Mutating a minibinder against a GNAT family N-acetyltransferase

The target is a GNAT family N-acetyltransferase from Comamonadaceae.

Target sequence: MNAAPPYLIRPALPEDAAGIAQLLHDIGWFKAYETHSAAQNTEAVQALLDELQAGPERSLMLVAQDAQQHIHGYCAVHWLPVAVLQGWEAYVSELFVAEAARGAGLGQQLLDAATQAARERHCIRIWLVNNRERPSYVRGFYSQQGWSEQAEMARFVLPL

Starting binder sequence: SEPVVWIAERLVAFYELVRRITALRPFSEAEQRRRLAPLVAEGARHGIGEPYLAAGKLTLGLS

Computed backbone of the complex, before any changes:
């Protein structure tokens, strides 16, 4: 590929907190981001970024930044030790792309960057959970990239 | 430019270099830009020049 990408993919910094919070607000799926002020949302995200920066050996959060320093996407991946596998796996907990940036391949670019980081860490596998009601599942975003669905697995949640 | 692969040593180098950029905050914008250039060159030798420049601009409020 000879053309420069329109986005720079790099690790998140605490200064990205407002941009990430705005992205999550604009997606419109998250009640807290709609009911809390921008300052409250920024503070919550910054606290998470500070914690990630203090312990970078466990996680990687990537942002996609345009030339005007606006954040158009982000991806959080976590490195998990798994005794059964006698090794490590990577878990993608979040992958979000601004509506205006969809169709430009940014989701794939973020996922590729996370996957490459996982390969270099010698993770045995990388996995995620995809909501069957989201357009990404309906259009086969992950399956078209060679990911396999493990339909036999169930996700159980206990609110605390 | 080619995408950076964020291996552990590059991630450590990235955050260490960003800390050095943070130390430039007391300087004028002109001095920040002048001092940032060699740090970006150092980042390039670690394979992280472009993301380091972007981090420097964000950290220092430069455009």
């Amino acid at each position: 590929m000879n053309a420069a990408p329109p986005y720079l993919i790099r690790p998140a910094l605490p200064e990205d907190a407002a941009g990430i919070a705005q992205l999550l607000h604009d997606i419109g799926w998250f009640k807290a981001y709609e009911t809390h002020s921008a300052a409250q949302n920024t503070e919550a995200v910054q606290a998470l970024l500070d914690e990630l920066q203090a312990g970078p050996e466990r996680s990687l959060m990537l942002v996609a930044q345009d030339a005007q320093q606006h954040i158009h996407g982000y991806c959080a991946v976590h490195w998990l030790p798994v005794a059964v596998l006698q090794g490590w796996e990577a878990y993608v907990s979040e992958l979000f792309v601004a509506e205006a940036a969809r169709g430009a391949g940014l989701g794939q670019q973020l996922l590729d960057a996370a996957t490459q980081a996982a390969r270099e860490r010698h993770c045995i596998r990388i996995w995620l959970v995809n909501n069957r009601e989201r357009p990404s599942y309906v259009r086969g975003f992950y399956s078209q990239q060679g990911w396999s669905e493990q339909a036999e697995m169930a996700r159980f949640v206990l609110p605390l | 430019s080619e995408p950076v692969v964020w291996i552990a040593e590059r991630l450590v180098a990235f955050y260490e270099l960003v800390r050095r950029i943070t130390a430039l905050r007391p300087f004028s914008e002109a001095e920040q830009r002048r001092r940032l250039a060699p740090l970006v060159a150092e980042g390039a030798r670690h394979g992280i020049g472009e993301p380091y420049l972007a981090a420097g601009k964000l950290t220092l409020g430069l455009s």

Every structure here, and every gain, loss or neutral effect, is computed rather than measured.

1. The starting binder is the first reference, and this mutant adds W6->Y and L11->Y. Binder W6, in a loop, rests against target R10, P11 and L62, while L11 in helix 1 touches target P11 and L60. Predicted recognition of the target is poorer in the double mutant. No reliable binding pose emerges, so the loss cannot be traced to particular contacts or to either tyrosine.

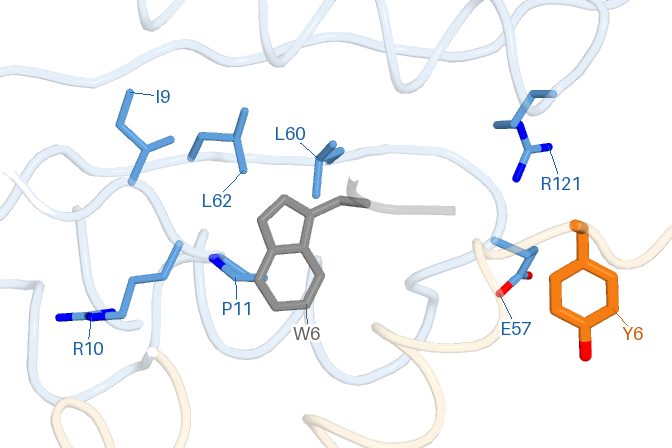
W6->Y overlaid on the reference pose near target R10, P11 and L62, with the old side chain gray, the new one orange and target residues blue. Dashes in these pictures mark polar contacts in a single prediction; only those that persist from model to model count as bonds in the text.

2. This mutant pairs W6->F, in the loop lying over target R10, P11 and L62, with A54->L in helix 3, where alanine grazes target L8, R10 and Q65. In silico, the pair should lower affinity. The binder cannot be placed with confidence. Phenylalanine may cover too little of tryptophan's site, or leucine may crowd the interface.

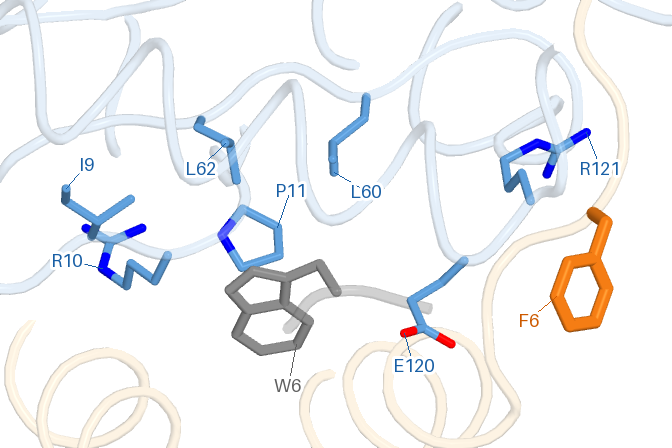
W6->F overlaid on the reference pose, with target I9, R10, P11 and L62.

3. A55->R replaces a helix 3 alanine that only brushes target L13. The mutation is predicted to leave affinity about as it is, and it is not kept. Binder R55 now meets target L8, and binder Y52 meets target L8 and R10. Meanwhile, binder E50 leaves target L8, and binder L62 loses its backbone hydrogen bond to target Q69. The gains and losses plausibly cancel.

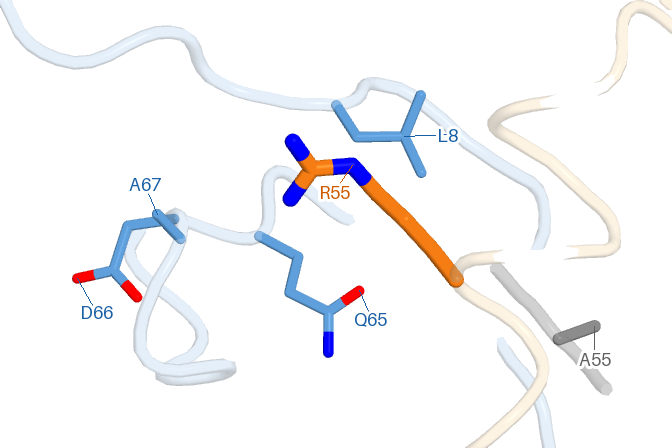
A55->R near target L8, Q65, D66 and A67, with the reference binder overlaid on the mutant's pose.

4. L11->Q puts an amide in place of the helix 1 leucine touching target P11 and L60. In this mutant, modelled recognition of the target is better, and it becomes the reference. Binder Q11 lies against target P56 and L60 and hydrogen bonds to target R121 and the S59 backbone. Elsewhere, binder V12, F14 and Y52 pick up target P56, R10 and L8 respectively, while binder Y15, R25 and E50 lose their links to target A12, E15 and L8. Glutamine probably suits the site because it can both donate and accept hydrogen bonds, reaching polar partners that leucine cannot use.

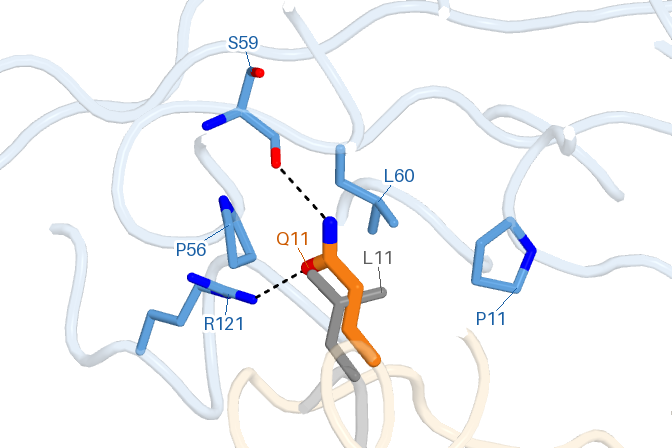
L11->Q among target P11, P56, S59, L60 and R121.

5. Q11->D and V12->Y alter neighbors in helix 1: the glutamine bonded to target S59 and R121, and the valine touching target P56. By computation, they should lower affinity sharply. There is no dependable pose to inspect. Aspartate is shorter than glutamine and lacks its hydrogen bond donor, while tyrosine may be too bulky beside target P56; either could be responsible.

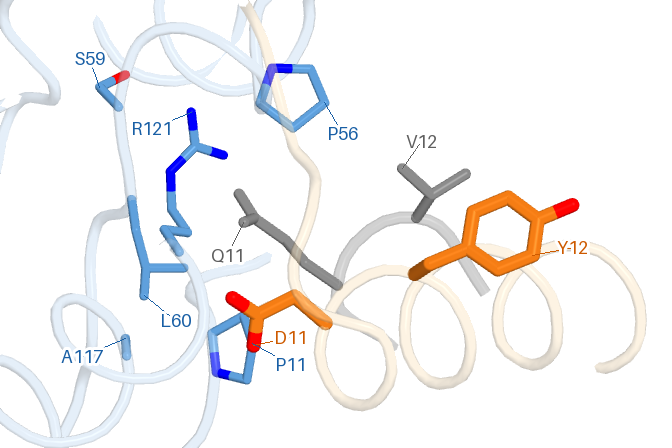
Q11->D and V12->Y with target P56, S59, L60 and R121.

6. E16->R reverses the charge of a helix 1 residue with no stable target contact. The change weakens predicted affinity. The arginine makes no lasting contact either, but the interface shifts. Binder Y15, R25 and E50 recover the links lost in mutant 4, binder F14 and Y52 give up those they gained, and binder Q11 loses its hydrogen bond to target R121. That bond may matter, though this mixed exchange offers no clear explanation.

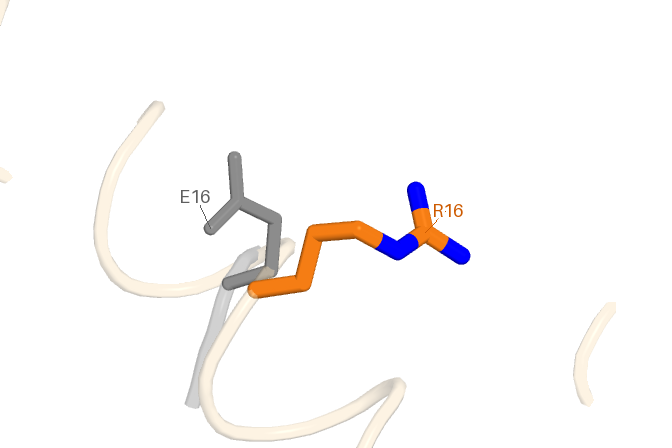
E16->R on the binder, with no target residue near enough to draw.

7. W6->M comes together with F14->Y. In the reference, binder W6 covers target R10, P11 and L62 and hydrogen bonds to the target I9 backbone; F14 in helix 1 touches target R10, P11 and L13. Recognition is predicted to be far poorer in this mutant. No trustworthy pose results. Losing the indole ring is a plausible cause, but the pair alone cannot separate that from tyrosine's added hydroxyl.

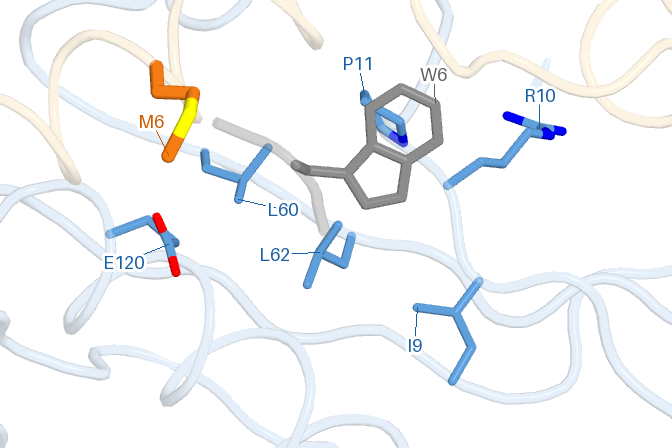
W6->M overlaid on the reference pose beside target I9, R10, P11 and L62.

8. I7->T changes a binder loop residue that leans on target E120. In silico, it should raise affinity, and the mutant becomes the reference, carrying Q11 with it. Threonine touches the same glutamate, so the contacts alone do not explain the gain. A smaller, more polar side chain may simply be a better neighbor for a carboxylate.

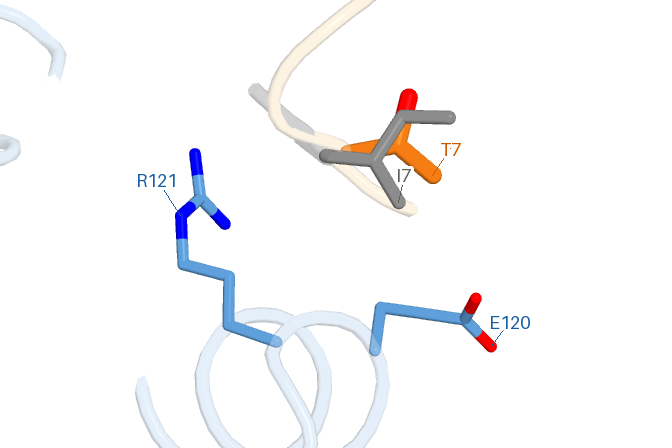
I7->T next to target E120 and R121.

9. A55->E places an acid in helix 3, where alanine lightly contacts target R10, L13 and Q69. It leaves expected affinity essentially as is, and the reference stands. Binder E55 forms a salt bridge with target R10, hydrogen bonds to target Q65 and touches target L13, but also sits near the negative charge of target D16. Repulsion and the cost of stripping water from a charge may offset the new bonds.

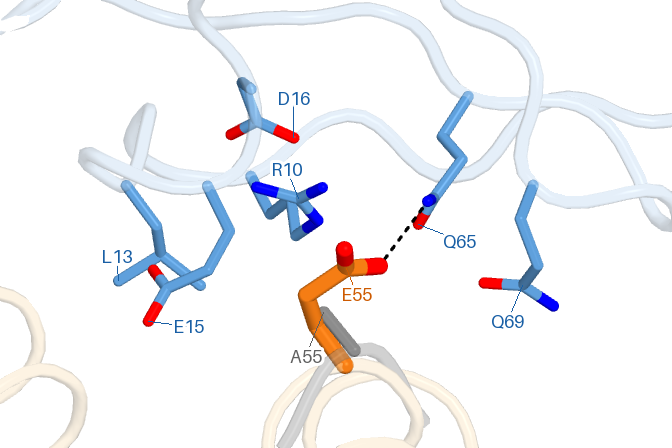
A55->E with target R10, L13, D16 and Q65.

10. V12->L enlarges the helix 1 residue on target P56, and L58->Y replaces a helix 3 leucine touching target Q69. In this mutant, computed recognition is intact but no better, so neither is kept. Binder L12 still meets target P56, while binder Y58 has no persistent partner. The leucine contact at binder position 58 may be dispensable, unless the two effects cancel.

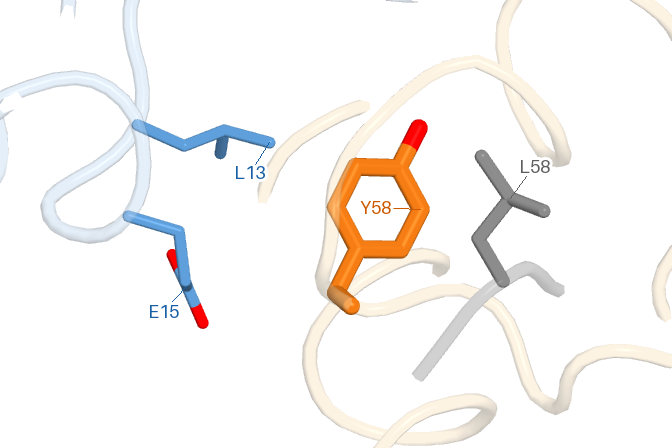
L58->Y near target L13 and E15, with the reference binder overlaid on the mutant's pose.

11. W6->M now appears alone. The binder's tryptophan covers target R10, P11 and L62, bonds to the target I9 backbone, and uses its own backbone to bond to target R121. According to the model, the mutation should lower affinity greatly. Methionine keeps the R121 bond and touches target P11 and L60, but loses target I9, R10 and L62. A flexible chain apparently cannot replace the indole's broad face and NH donor, which could also account for mutant 7.

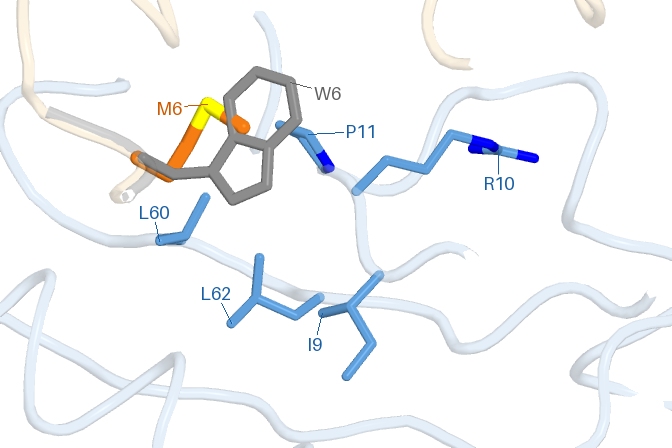
W6->M with target I9, R10, P11, L60 and L62.

12. W6->T puts a short, hydroxyl-bearing residue at the same loop position, over target I9, R10, P11 and L62. This weakens predicted affinity severely. The binder's placement becomes uncertain. Threonine can donate a hydrogen bond, but probably has neither the reach nor the surface area of tryptophan.

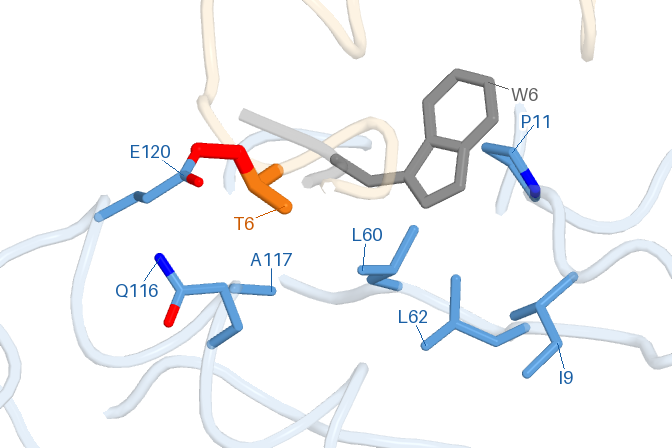
W6->T with target I9, P11, L60 and L62.

13. T7->Y swaps the loop threonine beside target E120 for a large aromatic residue. In the T7->Y mutant, modelled recognition is much poorer. Tyrosine still touches target E120, and binder Y15 gains a hydrogen bond to the target A12 backbone, but binder W6 loses its backbone bond to target R121. Bulk may displace the loop, a reading that also fits threonine outranking isoleucine here.

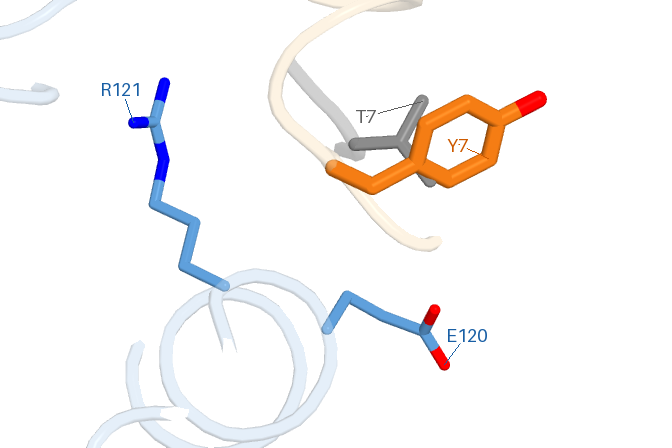
T7->Y next to target E120 and R121.

14. F27->A and S28->D change two binder loop residues, neither in regular contact with the target. In silico, they should not appreciably alter affinity, and they are not carried forward. The replacements also stay clear of the target, which probably explains why removing a ring and adding a charge matter so little.

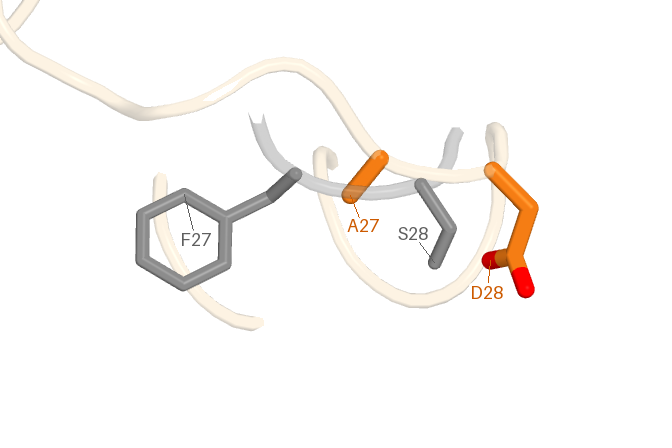
F27->A and S28->D, with the reference binder overlaid on the mutant's pose and no target residue in drawing range.

15. T22->R in helix 1 and T59->I in helix 3 replace two threonines that each skim target E15. The pair improves predicted affinity by a large margin and enters the reference. Binder R22 makes a salt bridge with target E15 and a hydrogen bond to target Q53. Binder I59 settles against target E15, and binder L58 gains a backbone hydrogen bond to target Q69. The larger side chains seem to engage a glutamate that threonine hardly reaches, though their separate contributions are unknown.

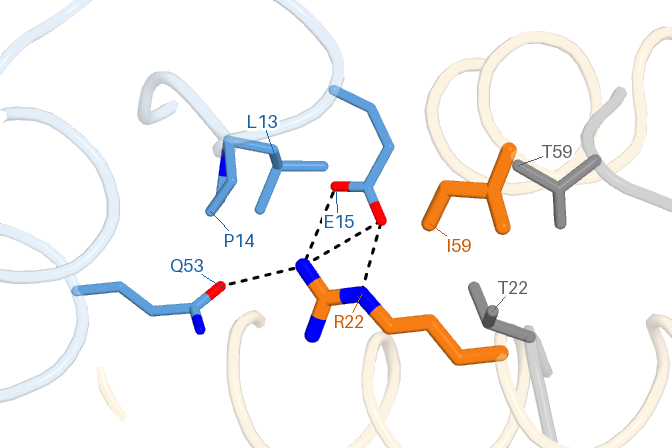
T22->R and T59->I with target L13, P14, E15 and Q53.

16. F14->L removes a helix 1 ring that lies on target P11 and L13. Predicted recognition is essentially intact in this mutant, and the reference keeps phenylalanine. The leucine retains only target P11, while binder L58 gains contact with target D16. A hydrophobic side chain seems sufficient here, even without a ring.

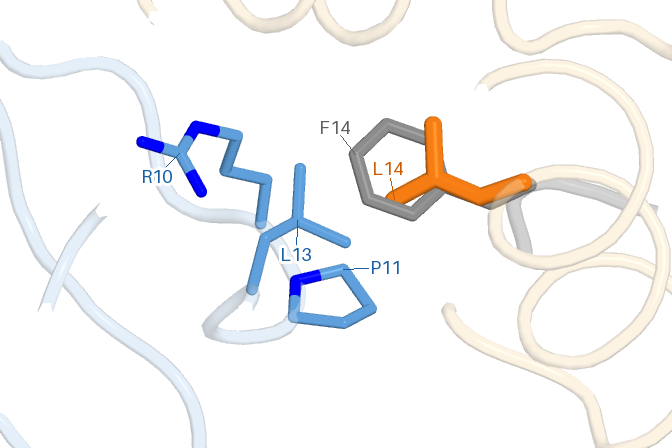
F14->L beside target R10, P11 and L13.

17. V18->P changes a helix 1 valine that touches target L13. By computation, it should lower affinity. Proline keeps that contact, but binder Y15 loses target L13 and binder R22 loses its hydrogen bond to target Q53. Proline lacks a backbone NH and tends to bend helices, so it probably disturbs these residues about one turn to either side.

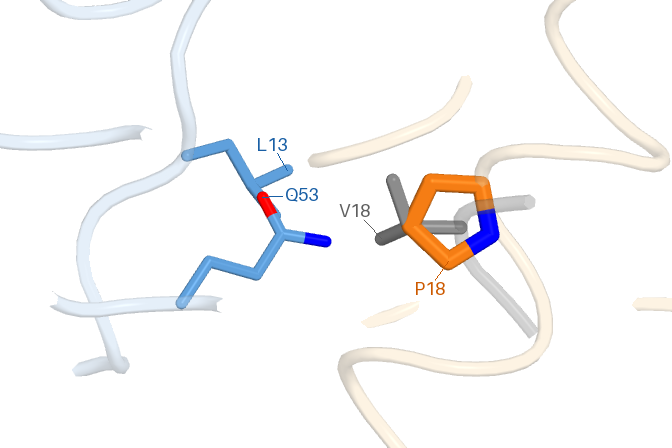
V18->P with target L13 and Q53.

18. V18->A shortens that same valine on target L13, and Y52->V replaces a helix 3 tyrosine with no consistent target contact in the current reference. Together they improve expected affinity, and both are kept. Binder A18 still touches target L13 and binder V52 has no steady partner, so the contacts leave the gain unexplained. Alanine favors helices, which would fit the contrast with proline, but neither mutation is tested alone.

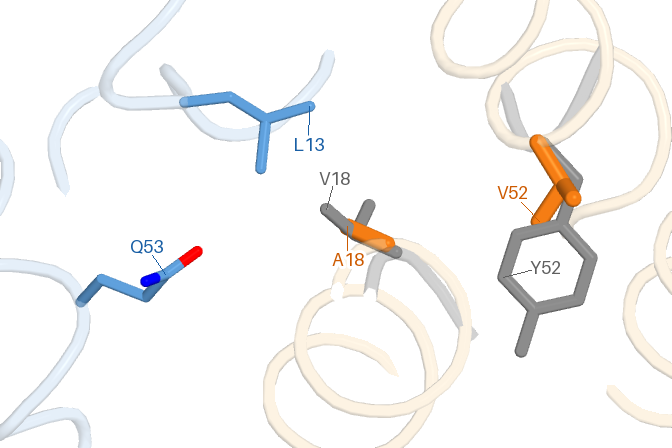
V18->A and Y52->V with target L13 and Q53.

Mutant 18 is the best design overall. It carries I7->T, L11->Q, V18->A, T22->R, Y52->V and T59->I, has a confidently modelled interface, and is predicted to bind far better than the starting binder.

Final binder sequence: SEPVVWTAERQVAFYELARRIRALRPFSEAEQRRRLAPLVAEGARHGIGEPVLAAGKLILGLS

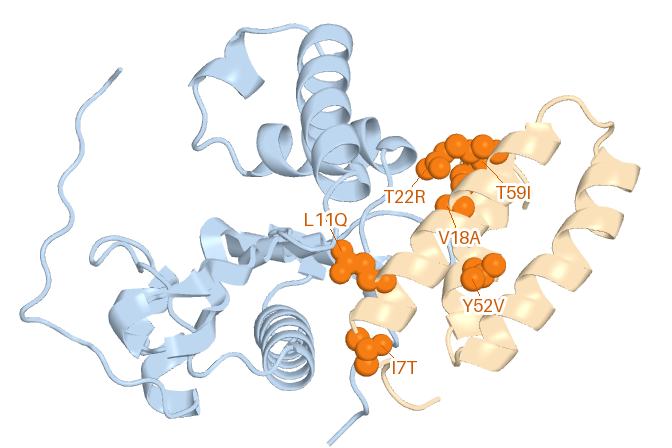
The whole final complex, with the target pale blue, the binder pale orange and side chains that differ from the start as orange spheres.

Against this target, the predictions favor tryptophan at binder position 6, covering target R10, P11 and L62 and bonding to the target I9 backbone. Every mutant that replaces it fares worse. They favor a small polar residue such as threonine at binder position 7, beside target E120, and glutamine at binder position 11 to reach target S59 and R121.

Further along helix 1, binder positions 14, 15 and 18 cover the hydrophobic patch at target P11 and L13. Phenylalanine or leucine serves at 14, tyrosine at 15 is never varied, and alanine suffices at 18. Around target E15, the predictions strongly favor binder R22 and I59 as a pair, with binder R25 supplying another salt bridge.

The predictions disfavor a bulky ring at binder position 7, arginine at 16, proline at 18, and aspartate at 11 combined with tyrosine at 12. They show little reward for either charge at binder position 55 or for the changes at 27 and 28. As position 55 illustrates, extra contacts need not improve predicted affinity when they come with a nearby like charge or with losses elsewhere.